The target is a ubiquitin-like domain-containing protein from Steinernema hermaphroditum.

Target sequence: MFMTEQSLLLYVICLGPDNQELHARINIRCEMNYVRQEYARHFGYNPDMLTIFYKDREVGGHDTPMTLGMTGLNEELEFYTHSIGDPFE

Starting nanobody, numbered sequentially along the chain: QVQLQESGGGLVQAGGSLRLSCTYSGQITRIYRVGWFRQAPGKERETVATIRLFDGSTQYADAVKGRFTISRDNAKDTVYLEMNSLKPEDTAVYYCASRTRGSRGIGEVNWGQGTQVTVSS

Modelled complex:
């Protein structure tokens, strides 16, 4: 049995505020910083204001589906933003 | 909900040291940032130091770099602020705050009650 490039793809649902959803097929080695940038571009966020979670784990910019241990189809990423003037800014 | 309780404040001579503690409880698995902030009378609240819980990375205000250290004890659900080489200018009420995952996609901030630090010359 031979693996194909498609066996390295995952279907990911990016869930953010205001019911803003972005669905993507990404490579198992795709860095999450790329996903952050695309979500921010699509919905008009500053990417530096977005924090990503996979389940209860915060996702770093260099994390990938592989480092996060994603094994299923239809994986969910939660995107969190905060207000301008938030004390942590 | 997340609750925060500061402790460790007090009166100290210039050049002295204090360690502040911030213990959190409640929905603590939803916390992803913790920080120390301070407010002197008649001044705006300012950031002192923050820590990102997933990797332990820290940020400091320029005024405290090299003198203050923020750290976390995962077993005690506590964040510390070690304050060394204290100056009268460090006199303020010190607040702990957390940023948590709130409503879908919204990071929320929760504040402690504050602890007074007074540095005498």
């Amino acid at each position: 049995m031979f693996m194909t490039e498609q066996s390295l793809l995952l279907y990911v649902i990016c869930l953010g505020p205001d019911n803003q959803e972005l669905h993507a097929r990404i490579n198992i080695r795709c860095e999450m910083n790329y996903v952050r940038q695309e979500y921010a571009r699509h919905f008009g966020y500053n990417p530096d204001m977005l924090t990503i979670f996979y389940k209860d784990r915060e996702v770093g910019g260099h994390d990938t589906p592989m480092t996060l241990g994603m094994t299923g189809l239809n994986e969910e990423l939660e995107f969190y933003t905060h207000s301008i003037g938030d004390p942590f800014e | 909900q997340v609750q925060l309780q500061e402790s460790g404040g007090g009166l100290v001579q210039a050049g002295g040291s204090l360690r502040l503690s911030c213990t959190y409880s409640g929905q603590i698995t939803r916390i992803y940032r913790v920080g120390w902030f301070r407010q002197a009378p008649g001044k705006e609240r300012e950031t002192v130091a923050t820590i990102r819980l997933f990797d332990g990375s820290t940020q400091y205000a320029d005024a405290v770099k090299g003198r203050f250290t923020i750290s976390r004890d995962n077993a005690k659900d506590t964040v510390y602020l070690e304050m060394n080489s204290l100056k009268p200018e460090d006199t303020a009420v010190y607040y702990c705050a957390s940023r948590t995952r709130g409503s879908r996609g919204i990071g929320e901030v929760n504040w402690g009650q504050g602890t007074q630090v007074t540095v005498s010359s």

All structures and changes in binding described here are computed predictions, not measurements.

## Variant 1: R30W/F54H/R101L/R104Q

R30W/F54H/R101L/R104Q is predicted to diminish binding sharply, so the starting nanobody remains the template, the best design so far. In the template, Arg30 hydrogen-bonds to target Tyr80, Phe54 rests on target Glu58, and Arg104 only grazes the surface. Arg101, in CDR3, lies against the target's Phe53 and Tyr80 and forms salt bridges with its Asp56 and Glu78. Leucine cannot pair with these acids, a plausible cost, but the variant has no reliable placement and no substitution is isolated.

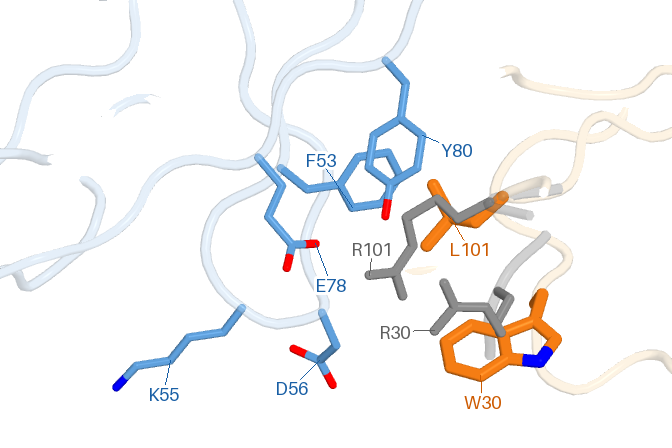
R101L and R30W near target Phe53, Asp56, Glu78 and Tyr80, with old side chains gray, new ones orange and target residues blue. Each close-up shows one of several predicted models, with close polar atoms joined by dashes; the description keeps to bonds found in a majority of the models.

## Variant 2: G35R/F54Y/A97L/I106Y

With G35R/F54Y/A97L/I106Y, the nanobody is far less likely to bind, by the model. Tyr106 adds a hydrogen bond to target Asp18, and Tyr54 moves from target Glu58 to Arg57. Meanwhile the binder's Arg33, Thr50 and position 97 all lose target Phe88. The bulkier Arg35 and Leu97 may crowd the space that receives this ring.

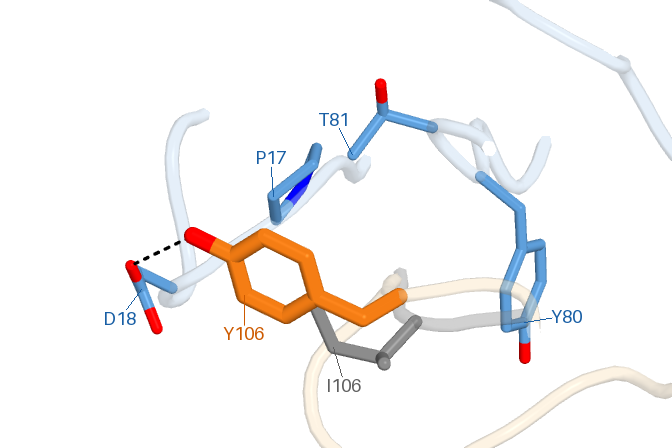
I106Y beside target Pro17, Asp18, Tyr80 and Thr81.

## Variant 3: G35N/G105D

G35N/G105D is predicted to diminish binding greatly, and the model cannot settle on a complex. Template Gly35 lies just within reach of target Phe88, while Gly105 makes a backbone hydrogen bond with target Thr81. Asparagine may crowd the ring, or aspartate may be repelled by nearby target acids.

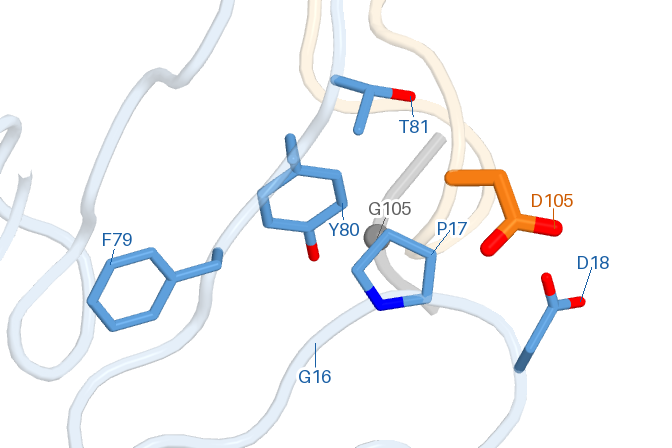
G105D near target Pro17, Asp18, Tyr80 and Thr81.

## Variant 4: G107R

G107R makes binding much less likely, by the model. Gly107 also pairs its backbone with that of target Thr81, holding CDR3 against a strand. No dependable complex emerges with arginine, which may be too long for such close quarters.

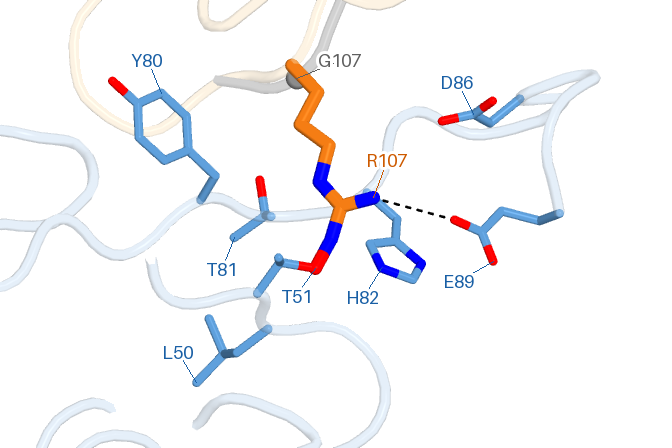
G107R among target Tyr80, Thr81, His82 and Asp86.

## Variant 5: G107T

G107T leaves predicted binding about the same and is not adopted. Threonine preserves the backbone pairing with target Thr81, touches His82, and hydrogen-bonds to Asp86 and the Ser83 backbone. Losses may offset these gains: binder Thr47 releases target Pro87, and binder Val109 leaves target Phe88.

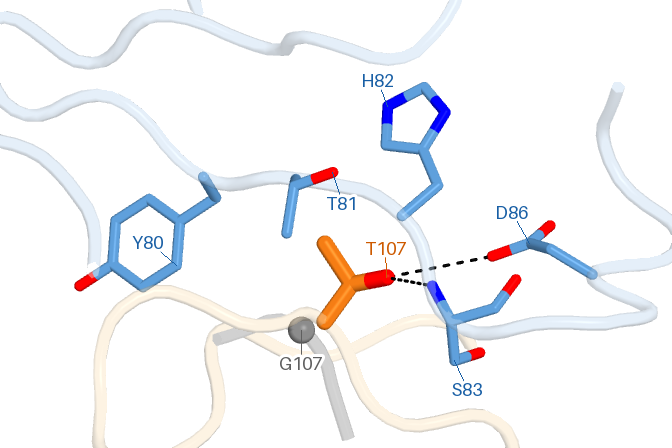
G107T beside target Thr81, His82, Ser83 and Asp86.

## Variant 6: G105Y/G107T

G105Y/G107T is predicted to boost binding and becomes the template. Both positions keep their backbone bonds to target Thr81, and Tyr105 spreads its ring over the target's Leu15, Gly16, Pro17, Glu78 and Tyr80. Since G107T alone is neutral, the gain probably comes from tyrosine covering surface that glycine leaves bare, perhaps with help from threonine.

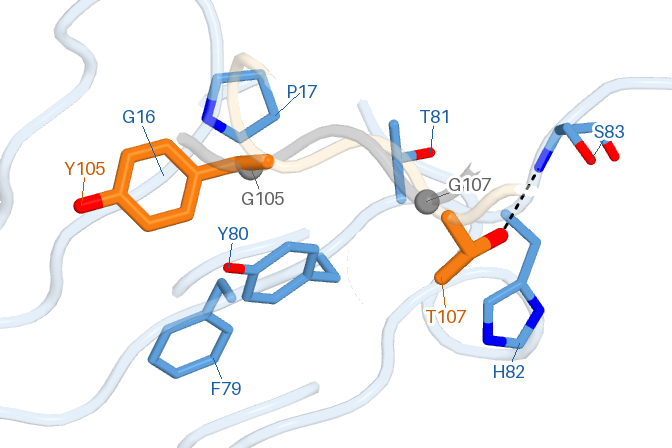
G105Y and G107T along target Gly16, Pro17, Tyr80, Thr81 and His82.

## Variant 7: R33P

The R33P variant is less likely to bind, by the model, and is set aside. Proline maintains this CDR1 position's contact with target Phe88 but gives up the salt bridge to target Glu58, which binder Arg52 also stops touching. Leaving that acid without a positive partner is the likely cost.

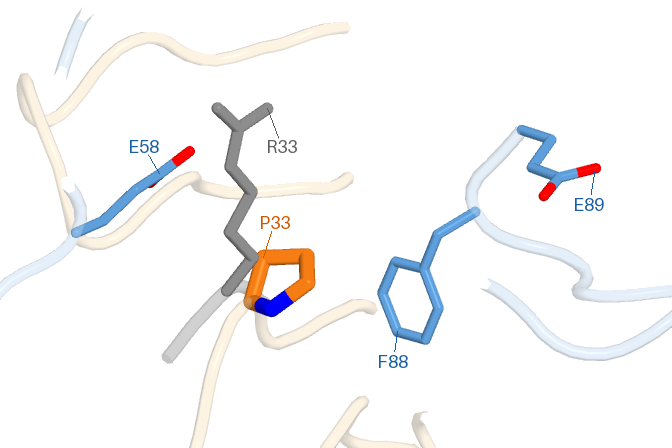
R33P with target Glu58, Phe88 and Glu89.

## Variant 8: T29S

T29S has essentially no effect on predicted binding, and the template stands. Neither threonine nor serine makes a lasting target contact from this CDR1 position here, so removing a methyl group changes little.

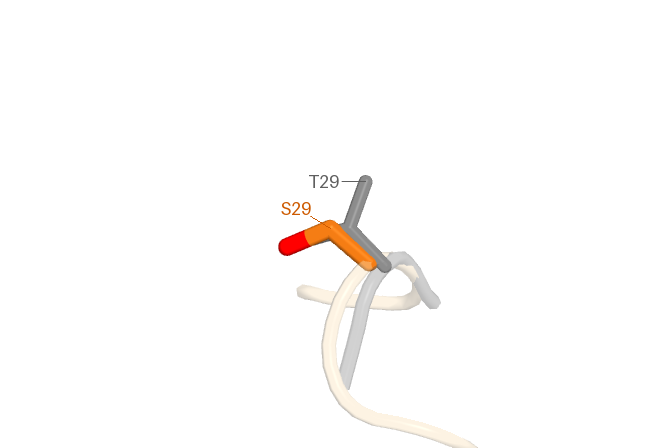
T29S, with no target residue close enough to draw.

## Variant 9: Y32I/R33P/F54R/I106R

Y32I/R33P/F54R/I106R is more likely to bind, by the model, and becomes the template. Ile32 retains tyrosine's packing against target Thr51 and Phe53. Pro33 again forfeits the salt bridge to target Glu58, but Arg54 now supplies one from CDR2, which may explain why proline is tolerated this time. Arg106 trades packing on target Thr81 and Ser83 for a salt bridge with Asp18. Both arginines suit this acidic surface, although their separate contributions are unknown.

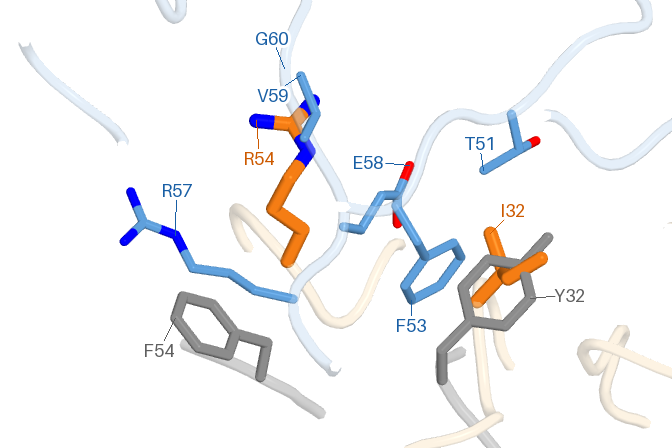
Y32I and F54R near target Thr51, Phe53, Glu58 and Gly60.

## Variant 10: G102R

Predicted binding is greatly diminished by G102R. Gly102 only brushes target Tyr80, and arginine finds no stable partner. The small contact changes elsewhere do not explain the drop; CDR3 may need glycine's flexibility here.

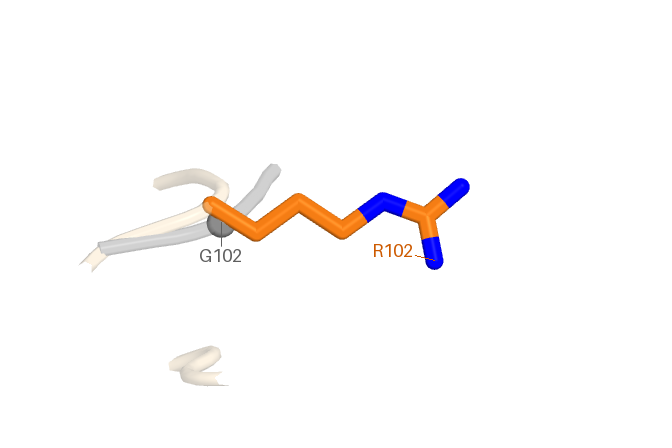
G102R, with the old binder overlaid on the new pose and no target residue close enough to draw.

## Variant 11: A97I/R99N/R106N/V109N

A97I/R99N/R106N/V109N is far less likely to bind, by the model, which finds no convincing complex. In the template, Arg99 and Arg106 pair with target Asp86 and Asp18, while Ala97 and Val109 meet target Phe88 and Pro87. The asparagines remove both charges and make a hydrophobic contact polar, and isoleucine adds bulk beside Phe88. Any of these could contribute.

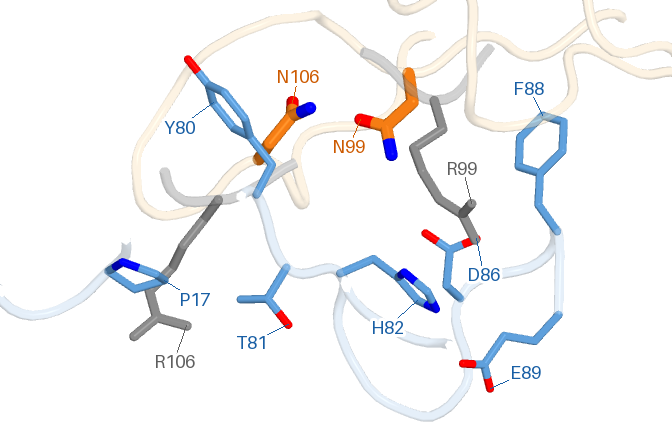
R99N and R106N, overlaid on the template's pose, near target Pro17, His82, Asp86 and Phe88.

## Variant 12: P33I/A97L/R106K/T107R

P33I/A97L/R106K/T107R is predicted to diminish binding steeply, and its placement is uncertain. Lys106 conserves the charge that pairs with target Asp18, but Ile33 and Leu97 enlarge side chains bordering target Phe88. Arg107, already unfavorable alone in variant 4, is a reasonable suspect where threonine fits against target His82.

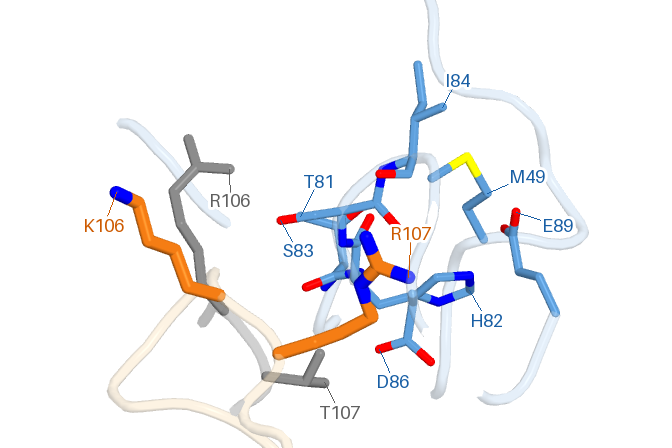
T107R and R106K, overlaid on the template's pose, near target Thr81, His82, Ser83 and Asp86.

## Variant 13: R30S

R30S is predicted to boost binding and is carried into the template. By now Arg30 has lost its original hydrogen bond to target Tyr80 and holds no steady contact, and serine merely skims target Phe53. The contacts do not account for the gain, though shedding a long, unpaired side chain may help CDR1 settle.

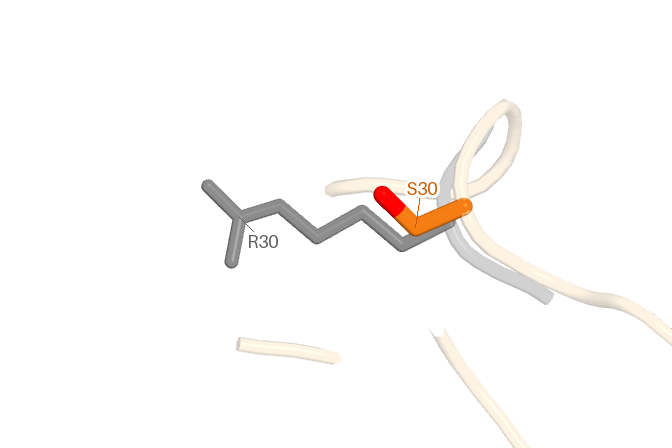
R30S, with no target residue close enough to draw.

## Variant 14: S98G/R99Y

By the model, S98G/R99Y makes binding much less likely. Tyr99 touches target His82 and Pro87 but loses arginine's packing on Phe88 and salt bridge with Asp86, while Gly98 drops serine's faint contact with Phe88. The nanobody shifts, breaking the salt bridge between its Arg52 and target Glu58. This suggests that Arg99 helps fix the orientation, although glycine may also loosen the loop.

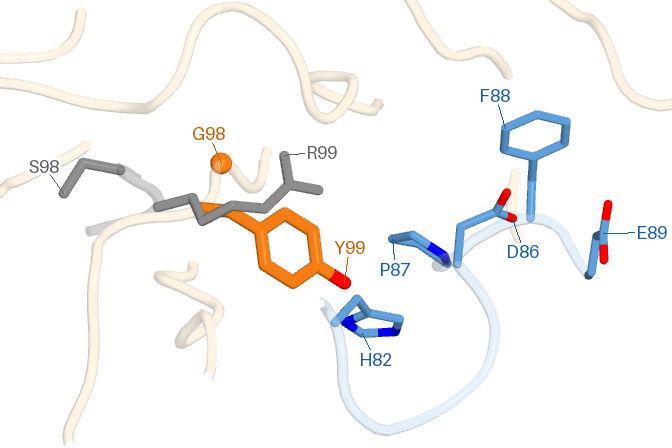
R99Y and S98G near target His82, Asp86, Pro87 and Phe88.

## Variant 15: G35L/R52Y/A97N/R106H

G35L/R52Y/A97N/R106H is predicted to diminish binding severely. Tyr52 abandons the salt bridge with target Glu58, and His106 exchanges the one with Asp18 for packing on Pro17 and Thr81. Asn97 still meets target Phe88, but binder Pro33 and Thr50 lose it, possibly because Leu35 takes up room. Charge pairing and hydrophobic fit seem to suffer together.

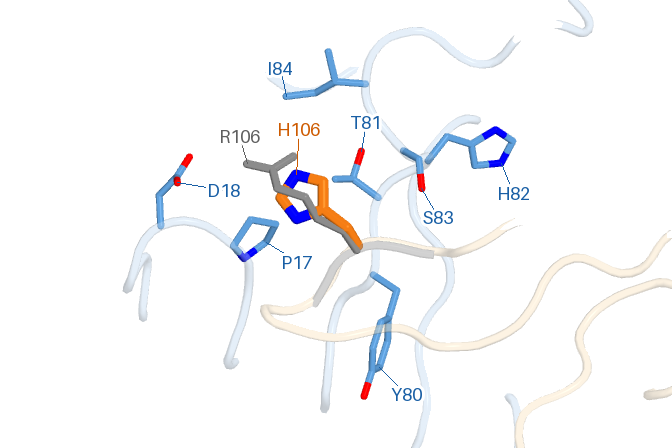
R106H beside target Pro17, Asp18 and Thr81.

## Variant 16: V109L

With V109L, binding is far less likely, by the model. Valine sits against target Pro87, whereas leucine makes no lasting contact. Binder Thr50 also loses target Phe88, and binder Thr29, which has come to rest on target Asp56, loses that too. Valine's compact shape appears to matter more than hydrophobicity alone.

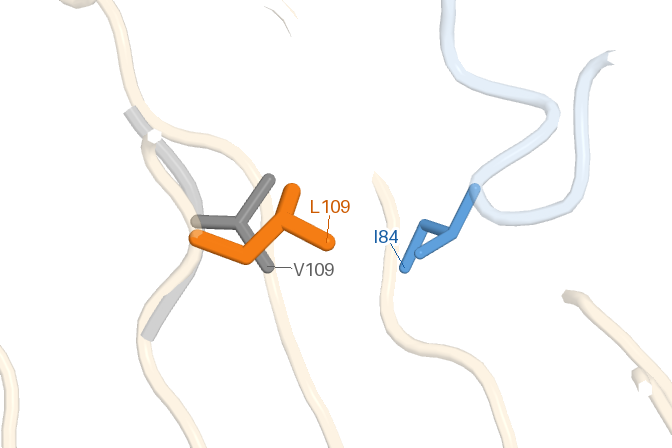
V109L near target Ile84, with the old binder overlaid on the new pose.

## Variant 17: T29F/R54H/R99Y/R106N

T29F/R54H/R99Y/R106N is predicted to diminish binding greatly. Phe29 leaves target Asp56 for Thr51, Phe53 and Tyr80, but replacing the arginines removes salt bridges to target Glu58, Asp86 and Asp18. The nanobody shifts, and its Arg52 also releases Glu58. The new aromatic packing apparently cannot make up for the lost charge pairs.

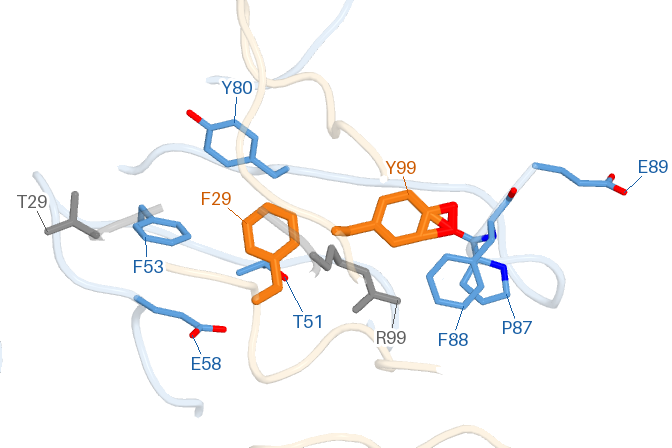
R99Y and T29F with target Thr51, Phe53, Tyr80, Pro87 and Phe88.

## What the predictions favor

The best design is variant 13, which carries R30S/Y32I/R33P/F54R/G105Y/I106R/G107T. It has a confidently modelled interface and is far more likely to bind than the starting nanobody, by the model.

Its sequence: QVQLQESGGGLVQAGGSLRLSCTYSGQITSIIPVGWFRQAPGKERETVATIRLRDGSTQYADAVKGRFTISRDNAKDTVYLEMNSLKPEDTAVYYCASRTRGSRYRTEVNWGQGTQVTVSS

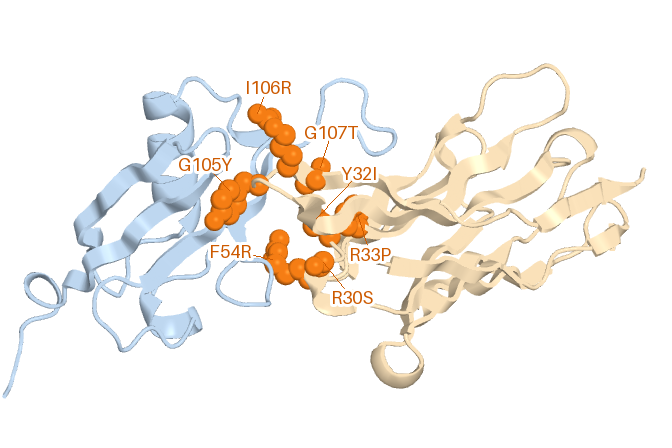
The whole complex, with the target pale blue, the binder pale orange and side chains that differ from the start as orange spheres.

The predictions favor arginines placed opposite the target's acids: binder positions 52 and 54 at Glu58, 99 at Asp86, 101 at Asp56 and Glu78, and 106 at Asp18. Along target Thr81, they favor backbone pairing from binder positions 105 and 107, with tyrosine at 105 and a small residue, glycine or threonine, at 107. Binder Ile32 offers a hydrophobic surface to target Thr51 and Phe53, and serine is preferred to an unpaired arginine at 30.

Target Pro87 and Phe88 are best received by the binder's compact Pro33, Thr50, Ala97 and Val109, alongside framework Phe37 and Trp111. The predictions argue against leaving target acids unpaired, against arginine at binder positions 102 or 107, and against leucine at 109. Larger side chains at 35 and 97 also look unfavorable, though they appear only alongside other substitutions.